Mutations in a nanobody designed against a protein kinase domain-containing protein

The target is a protein kinase domain-containing protein from Euteleostomi, possibly a single domain of it: MLPIRWMPPESIMYRKFTTESDVWSLGVVLWEIFTYGKQPWYQLSNNEVIECITQGRVLQRPRTCPKEVYDLMLGCWQREPHMRLHIKEIYSLLQNLAKASPVYLDILG

The starting nanobody, numbered sequentially along its chain, is: QLQLVESGGGLVQAGGSMRLSCAASRNIEDFIVGWHRQAPGKQRELVAKIFKTIPDYADSVKGRFTISRDNTKNTVYLQMNSLKVEDTAVYYCAAADIYRNELYWGQGTQVTVSS

Predicted starting complex, target first:
Amino acid sequence: MLPIRWMPPESIMYRKFTTESDVWSLGVVLWEIFTYGKQPWYQLSNNEVIECITQGRVLQRPRTCPKEVYDLMLGCWQREPHMRLHIKEIYSLLQNLAKASPVYLDILG
Amino acid sequence: QLQLVESGGGLVQAGGSMRLSCAASRNIEDFIVGWHRQAPGKQRELVAKIFKTIPDYADSVKGRFTISRDNTKNTVYLQMNSLKVEDTAVYYCAAADIYRNELYWGQGTQVTVSS
């Protein structure tokens, strides 16, 4: 069974799996971390999730998630794959956030 | 609801330099912004993008082009050095609103590199 809750629209619709789709999934993992392990789209059935993702909806900001971290998640969830953040950009942004606010170091491990 | 206006294009000799500007009609600090180009008969391709302070470049322009932004002027720049004939294209400014998941394009500016 495909892990649809972690998949971008193009993976769901066209079975395209690329570096850009991995970035989307990384964003969802980051969301899971800041929700302390909630299932992505936990309020929705699988069919409802498929419709939400393919229509361009994204996960909401977790209550404890700082704006800068949620901005990074949104950068991973751009509908156009080539506009998504690259893995090197994500790493650099996380390093900058950890340097500016050490409280996030424990979350990043 | 976001307008992007490119400027700075034109004719330049190979080996020369050119700076493109993209003025946004409002604050784009939280946008992923960048430049794409389309040569005749080719698909539009990413040239460079920047999010916050972190740039990303296509391999073909790495080391020759530099993207920057001035958020106080809502402007994105592309400094193009060591230009090649292969860089000839229409260059488009693009801005992705990460919150609304909307992608905005400018009208494009022609860059022509003569041999």
């Amino acid at each position: 069974m495909l892990p649809i809750r972690w998949m971008p629209p193009e993976s769901i619709m066209y079975r395209k799996f690329t570096t850009e789709s991995d970035v989307w999934s990384l964003g969802v993992v980051l969301w899971e971390i800041f929700t302390y392990g909630k299932q992505p789209w936990y309020q929705l059935s699988n069919n409802e999730v498929i419709e939400c993702i393919t229509q361009g909806r994204v996960l909401q900001r977790p209550r404890t998630c700082p704006k800068e971290v949620y901005d990074l998640m949104l950068g991973c969830w751009q509908r156009e794959p080539h506009m998504r953040l690259h893995i090197k950009e994500i790493y650099s942004l996380l390093q900058n956030l950890a340097k500016a606010s050490p409280v996030y170091l424990d979350i990043l491990g | 609801q976001l307008q992007l206006v490119e400027s700075g294009g034109g004719l330049v000799q190979a080996g020369g330099s050119m700076r493109l500007s993209c003025a946004a009609s409002r604050n784009i600090e939280d946008f992923i912004v960048g430049w794409h180009r389309q040569a005749p008969g080719k698909q539009r391709e990413l040239v460079a993008k920047i999010f916050k302070t972190i740039p990303d470049y296509a391999d073909s322009v790495k080391g020759r082009f530099t993207i920057s932004r001035d958020n106080t002027k809502n402007t994105v720049y592309l400094q193009m050095n060591s230009l090649k004939v292969e860089d000839t294209a229409v260059y488009y400014c693009a801005a992705a609103d990460i919150y609304r998941n909307e992608l905005y394009w400018g009208q494009g500016t022609q860059v022509t590199v003569s041999s």

Every structure and outcome here is a computed prediction, and none comes from measurement.

The first mutant changes binder Ile32 to Ala in CDR1 and underperforms the starting design in silico by a wide margin. Ile32 rests against target Gln78 and Met83, and alanine probably leaves much of that space empty. The mutant cannot be placed reliably on the target, so its own contacts are unknown. The starting sequence remains the working design.

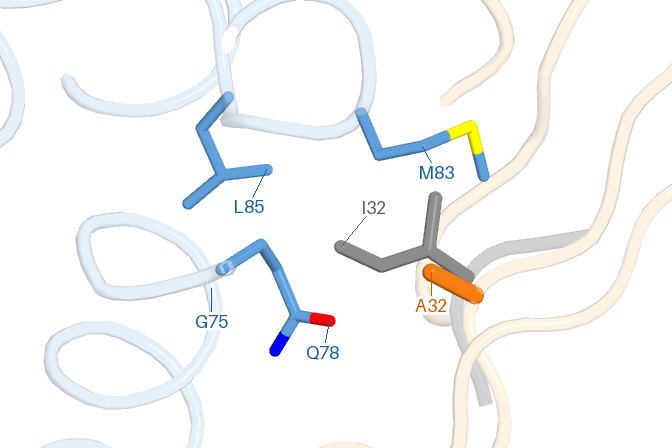
Ile32 to Ala, with the old side chain in gray, the new one in orange, and target Gly75, Gln78, Met83 and Leu85 in blue. Throughout, dashed lines are the polar contacts of just the one model drawn; some don't hold up in repeat predictions, and the text doesn't count them.

Changing binder Ala96 to His, in CDR3, also underperforms heavily. The alanine only grazes target Gln78 and Met83. No dependable binding geometry emerges with histidine, whose rigid ring may be hard to accommodate beside them.

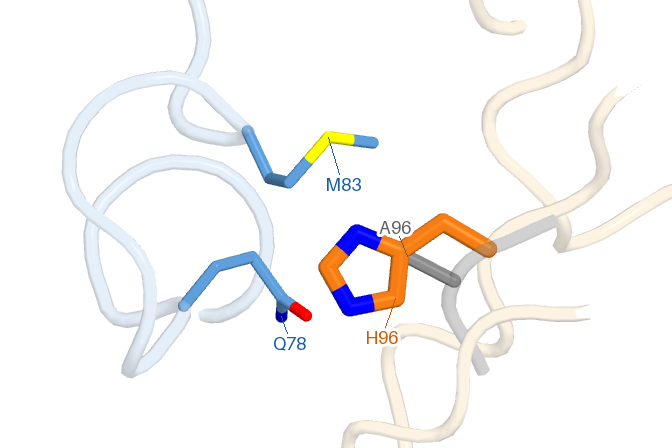
Ala96 to His, beside target Gln78 and Met83.

In CDR2, binder Phe51 to Leu greatly underperforms the working design. The phenyl ring lies against target Asp71, Leu85 and Leu93, while the leucine mutant has no trustworthy placement. Since leucine is also hydrophobic, the result suggests that the ring's reach and flat face matter on this largely nonpolar patch.

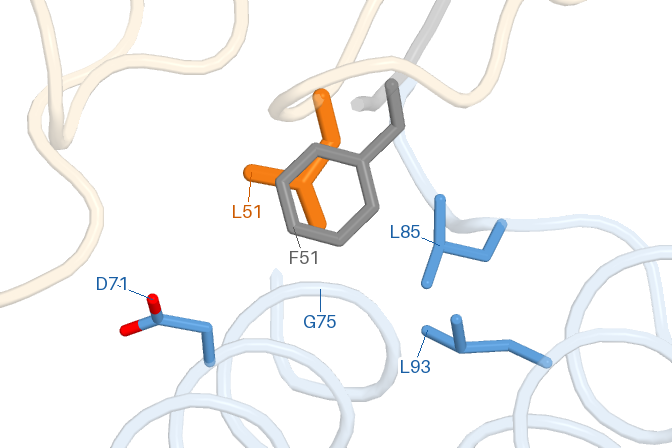
Phe51 to Leu, with target Asp71, Gly75, Leu85 and Leu93.

Binder Ala96 to Arg underperforms in silico. A methyl group that just reaches target Gln78 and Met83 gives way to a long, charged side chain. Crowding or partial burial of the charge could be responsible, but the modelled complex is too uncertain to tell.

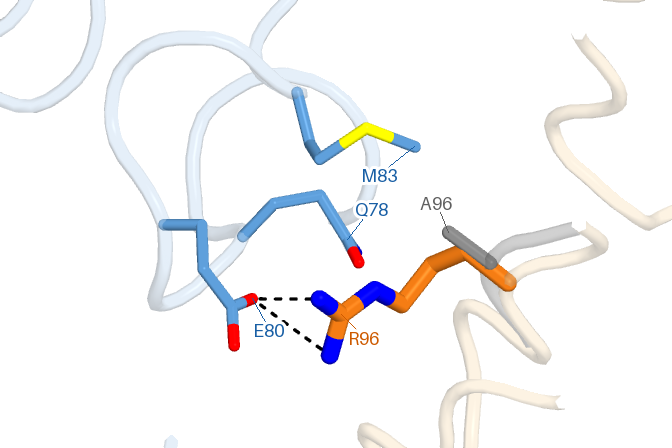
Ala96 to Arg, near target Gln78, Glu80 and Met83.

The CDR2 mutation Asp56 to Thr underperforms the working design. Binder Asp56 touches target His86 and Glu89, bringing its negative charge close to that of the glutamate. Threonine removes this pairing, stays against His86 and hydrogen bonds to Glu89, while binder Lys49 gains a hydrogen bond to the target Met83 backbone. These changes look favorable and do not explain the result.

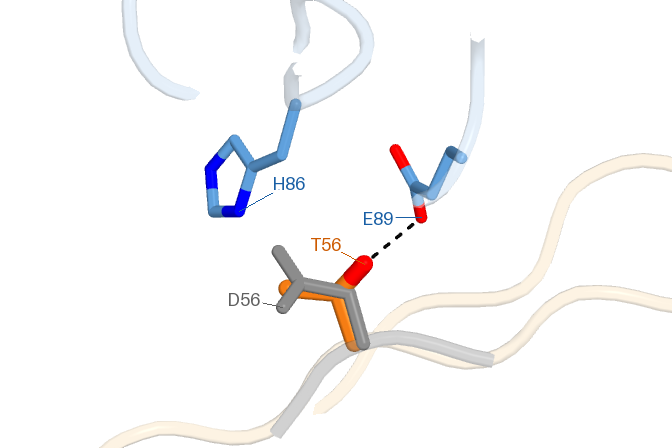
Asp56 to Thr, next to target His86 and Glu89.

With binder Ile32 to Thr, the design underperforms in silico. Threonine keeps isoleucine's branch near the backbone but is shorter and more polar, so it probably offers less nonpolar surface to target Gln78 and Met83. How this mutant sits on the target is unresolved.

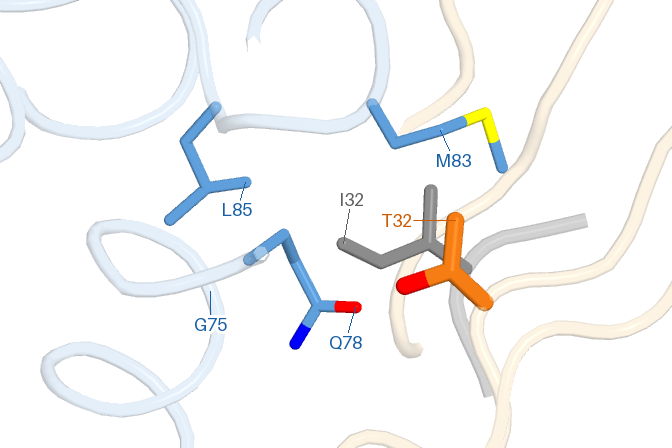
Ile32 to Thr, among target Gly75, Gln78, Met83 and Leu85.

Binder Ile32 to Phe underperforms severely. The fit of isoleucine against target Gln78 and Met83 has no reliably modelled counterpart in the mutant. More hydrophobic bulk does not appear to help here, perhaps because the ring is too large for the space.

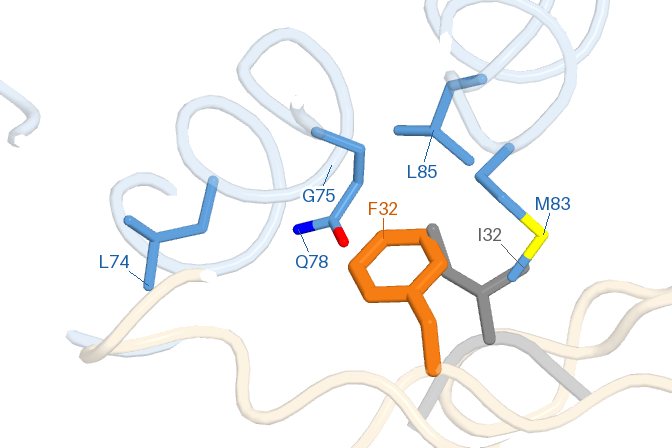
Ile32 to Phe, with target Leu74, Gly75, Gln78, Met83 and Leu85.

In CDR3, binder Asn101 to Thr underperforms the working design. The asparagine hydrogen bonds to the backbone of target Arg79, whereas threonine merely brushes that residue and target Gly56. Binder Ile98 also loses its packing with target Gln78, and binder Tyr99 its packing with target Tyr70 and Asp71. The hydrogen bond may therefore help seat the neighboring stretch of the loop.

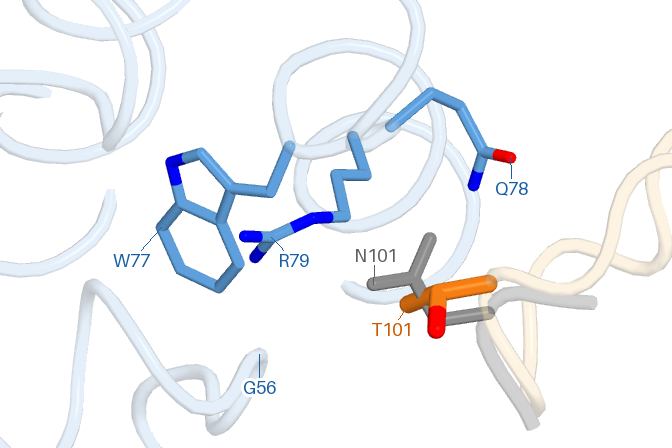
Asn101 to Thr, near target Gly56, Trp77, Gln78 and Arg79.

Exchanging binder Ile32 to Leu underperforms by a large margin in silico and leaves the binding geometry uncertain. The two side chains share size and hydrophobicity but branch at different carbons. The fit near target Gln78 and Met83, or the conformation of CDR1 itself, seems to depend on isoleucine's particular shape.

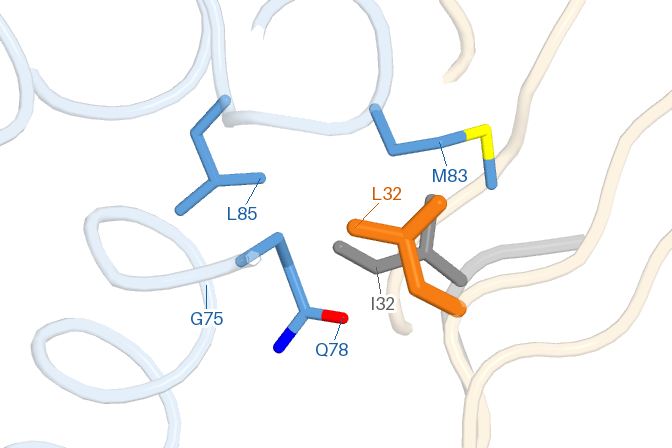
Ile32 to Leu, beside target Gly75, Gln78, Met83 and Leu85.

The CDR3 mutant Leu103 to Gly greatly underperforms. Binder Leu103 leans on target Met83, a natural hydrophobic partner. Glycine removes the side chain and makes the backbone more flexible, and either effect could matter, as no credible complex is available to separate them.

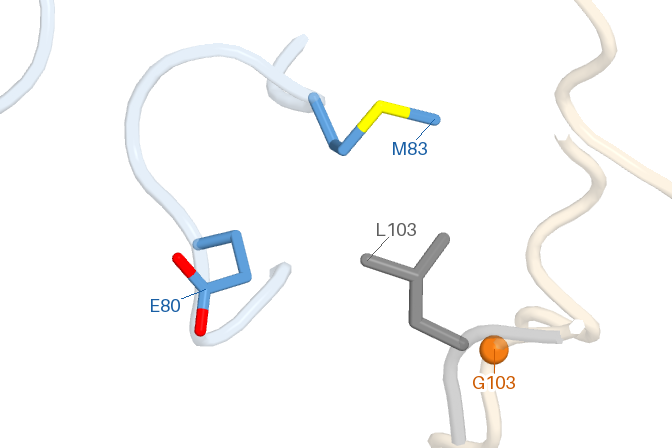
Leu103 to Gly, with target Glu80 and Met83.

Binder Lys49 to Gln, in CDR2, outperforms the working design in silico. The lysine lies against target Met83, hydrogen bonds to the target Arg84 backbone and forms a salt bridge with target Glu89. Glutamine trades these for packing and a neutral hydrogen bond with Glu89. Elsewhere, binder Ile32 exchanges target Met83 for Leu85, binder Ile98 gains a backbone hydrogen bond to target Gln78, and binder framework Lys62 approaches the like-charged target Lys88. A shorter, uncharged side chain may be easier to bury and may let the surfaces settle together better. Gln49 is carried forward in the working design.

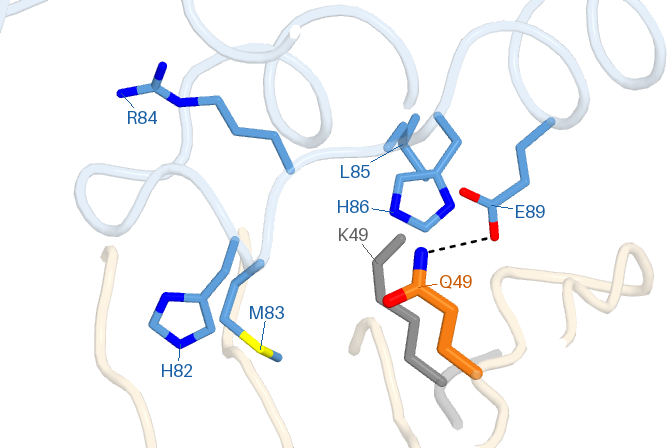
Lys49 to Gln, with target His82, Met83, Arg84, Leu85, His86 and Glu89.

On this background, binder Asp56 to Ser performs about level with the working design. Both residues hydrogen bond to target His86 and rest against target Glu89. Serine removes the neighboring like charge without a gain, which, together with the earlier threonine result, suggests that this repulsion costs little. Asp56 stays.

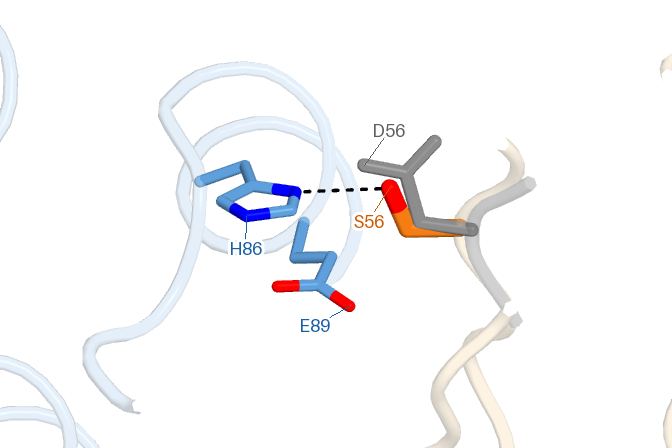
Asp56 to Ser, beside target His86 and Glu89.

Binder Asp97 to Leu, in CDR3, underperforms sharply in silico. The aspartate makes only glancing contact with target Gln78, and the mutant's placement is unreliable, so the contacts do not account for so large an effect. Asp97 might instead support the shape of the loop.

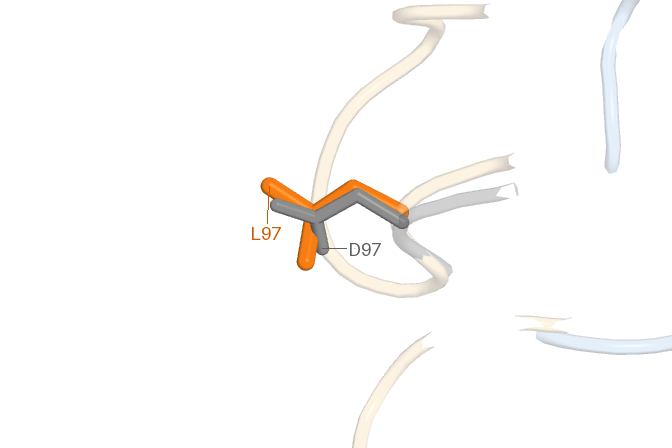
Asp97 to Leu, with no target residue near enough to be drawn.

The mutant with binder Ala96 to Leu outperforms the working design. With Gln49 present, the alanine sits against target Met83; leucine keeps that contact and extends to target Gln78. Binder Asn101 loses its packing with target Arg79, but leucine plausibly more than compensates by filling spare room without histidine's rigid ring or arginine's length and charge. Those two were tried before Gln49, so the comparison is imperfect. Leu96 joins Gln49 in the working design.

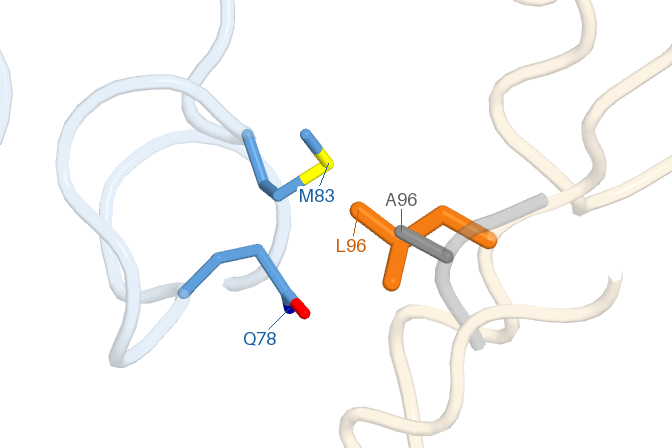
Ala96 to Leu, next to target Gln78 and Met83.

Also in CDR3, binder Ile98 to Asn underperforms by a wide margin. Isoleucine nestles against target Asp71, Leu74 and Gln78 and makes a backbone hydrogen bond to Gln78. A polar amide is probably a poor substitute beside Leu74, although the mutant yields no dependable complex to inspect.

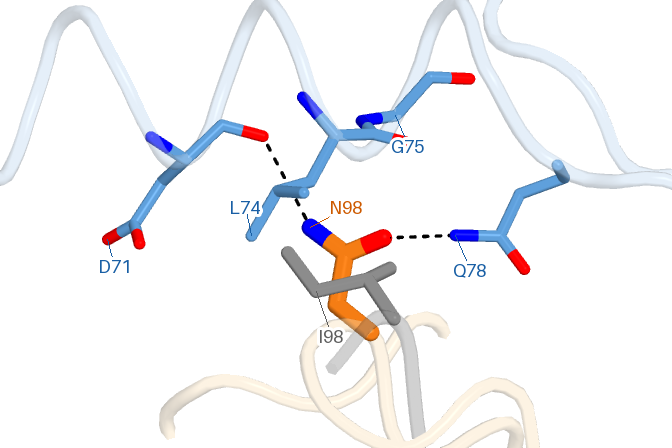
Ile98 to Asn, among target Asp71, Leu74, Gly75 and Gln78.

Binder Ile32 to Thr, now alongside Gln49 and Leu96, underperforms heavily in silico. Here isoleucine contacts target Leu85, while threonine instead hydrogen bonds to target Gln78. Binder Asn101 regains its packing with target Arg79, but binder Gln49 loses its hydrogen bond to target Glu89. The new contacts apparently cannot make up for that bond and the lost hydrophobic fit.

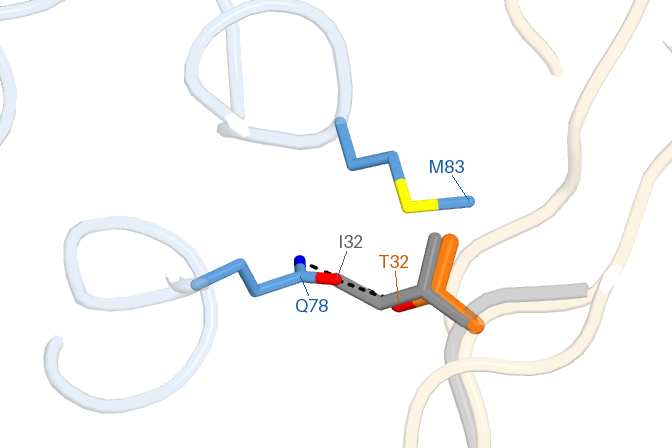
Ile32 to Thr near target Gln78 and Met83, with the old binder superimposed on the new pose.

Changing binder Leu96 to Asn roughly matches the working design. Asparagine stays against target Met83 and replaces leucine's packing against target Gln78 with a hydrogen bond. The side chains are similar in size and branching, so fit may count for more than hydrophobicity here. Leu96 is retained.

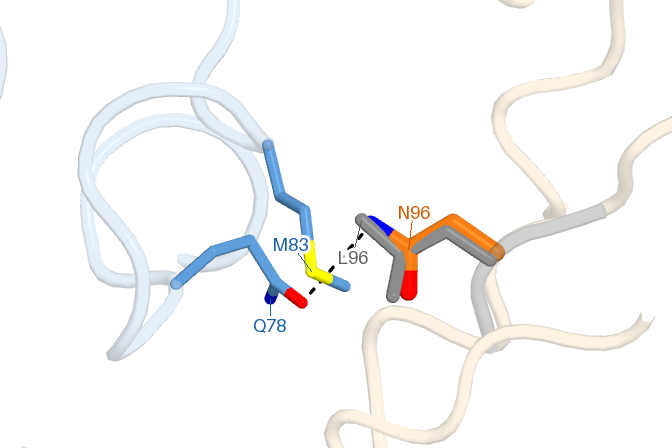
Leu96 to Asn, with target Gln78 and Met83.

Binder Leu96 to Tyr greatly underperforms in silico. Leucine fits against target Gln78 and Met83, whereas the tyrosine mutant cannot be positioned with confidence. As with histidine, a rigid ring seems ill suited to this space.

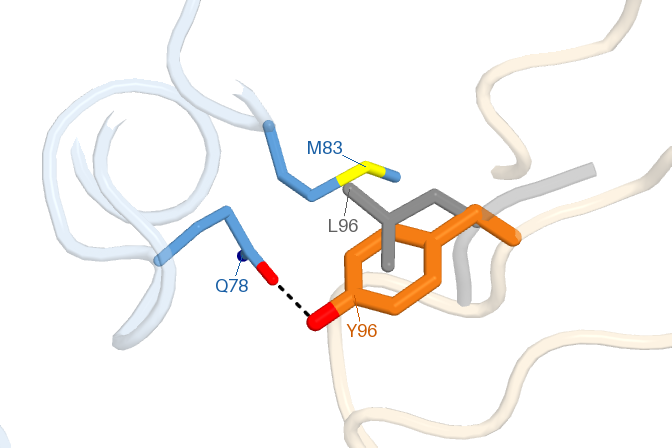
Leu96 to Tyr, beside target Gln78 and Met83.

In CDR2, binder Lys52 to Arg underperforms the working design by a large margin. Both side chains form a salt bridge with target Asp71, touch target Leu93 and lie near the positive charge of target Lys67. Arginine loses lysine's packing against Asp71, perhaps because its broad tip fits less closely, but this small difference hardly explains the size of the drop.

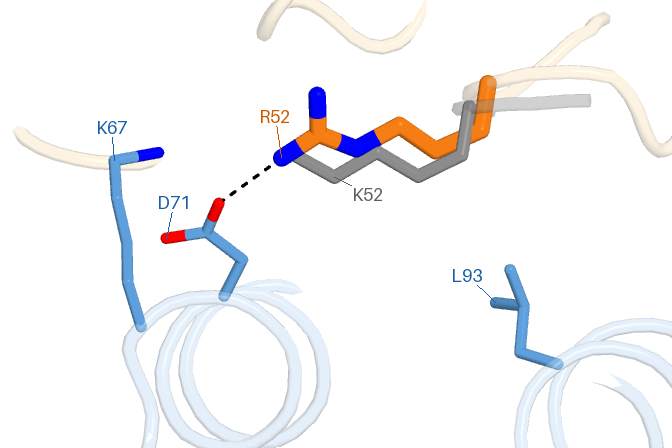
Lys52 to Arg, with target Lys67, Asp71 and Leu93.

The best design overall carries Lys49 to Gln and Ala96 to Leu. It far outperforms the starting design in silico, and its interface is predicted with moderate confidence. Its sequence is: QLQLVESGGGLVQAGGSMRLSCAASRNIEDFIVGWHRQAPGKQRELVAQIFKTIPDYADSVKGRFTISRDNTKNTVYLQMNSLKVEDTAVYYCAALDIYRNELYWGQGTQVTVSS

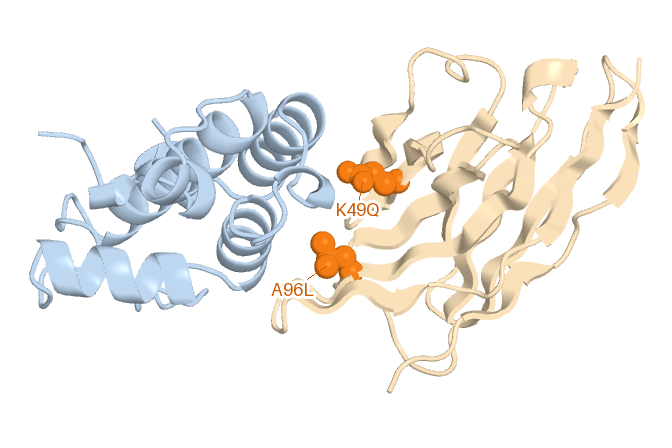
The whole final complex, with the target in pale blue, the binder in pale orange, and the changed side chains Gln49 and Leu96 as orange spheres.

Against this target, the predictions favor closely fitted nonpolar side chains over the surface formed by target Leu74, Gln78, Met83, Leu85 and Leu93. On the binder, that means isoleucine at 32, an aromatic ring at 51, and hydrophobic side chains such as Ile98 and Leu103. Binder position 96 does best with a medium-sized side chain that reaches target Gln78 and Met83, with leucine and asparagine serving about equally.

Among the binder's polar residues, the predictions favor neutral glutamine at 49 facing target Glu89, lysine at 52 facing target Asp71, and asparagine at 101 bonding to the target Arg79 backbone. Binder Asp97 is worth keeping despite its slight contact, and position 56 accepts aspartate or serine. Binder Asp30, Ile54 and Tyr99 also contact the target in the model, but their importance is untested.

The binder changes that the predictions disfavor are shrinking, enlarging or reshaping Ile32, placing a ring or arginine at 96, removing the ring at 51 or the side chain at 103, making 98 polar, and putting leucine at 97, threonine at 56 or 101, or arginine at 52. Even a swap that preserves charge or hydrophobicity can lose much of the predicted fit when it changes the side chain's shape.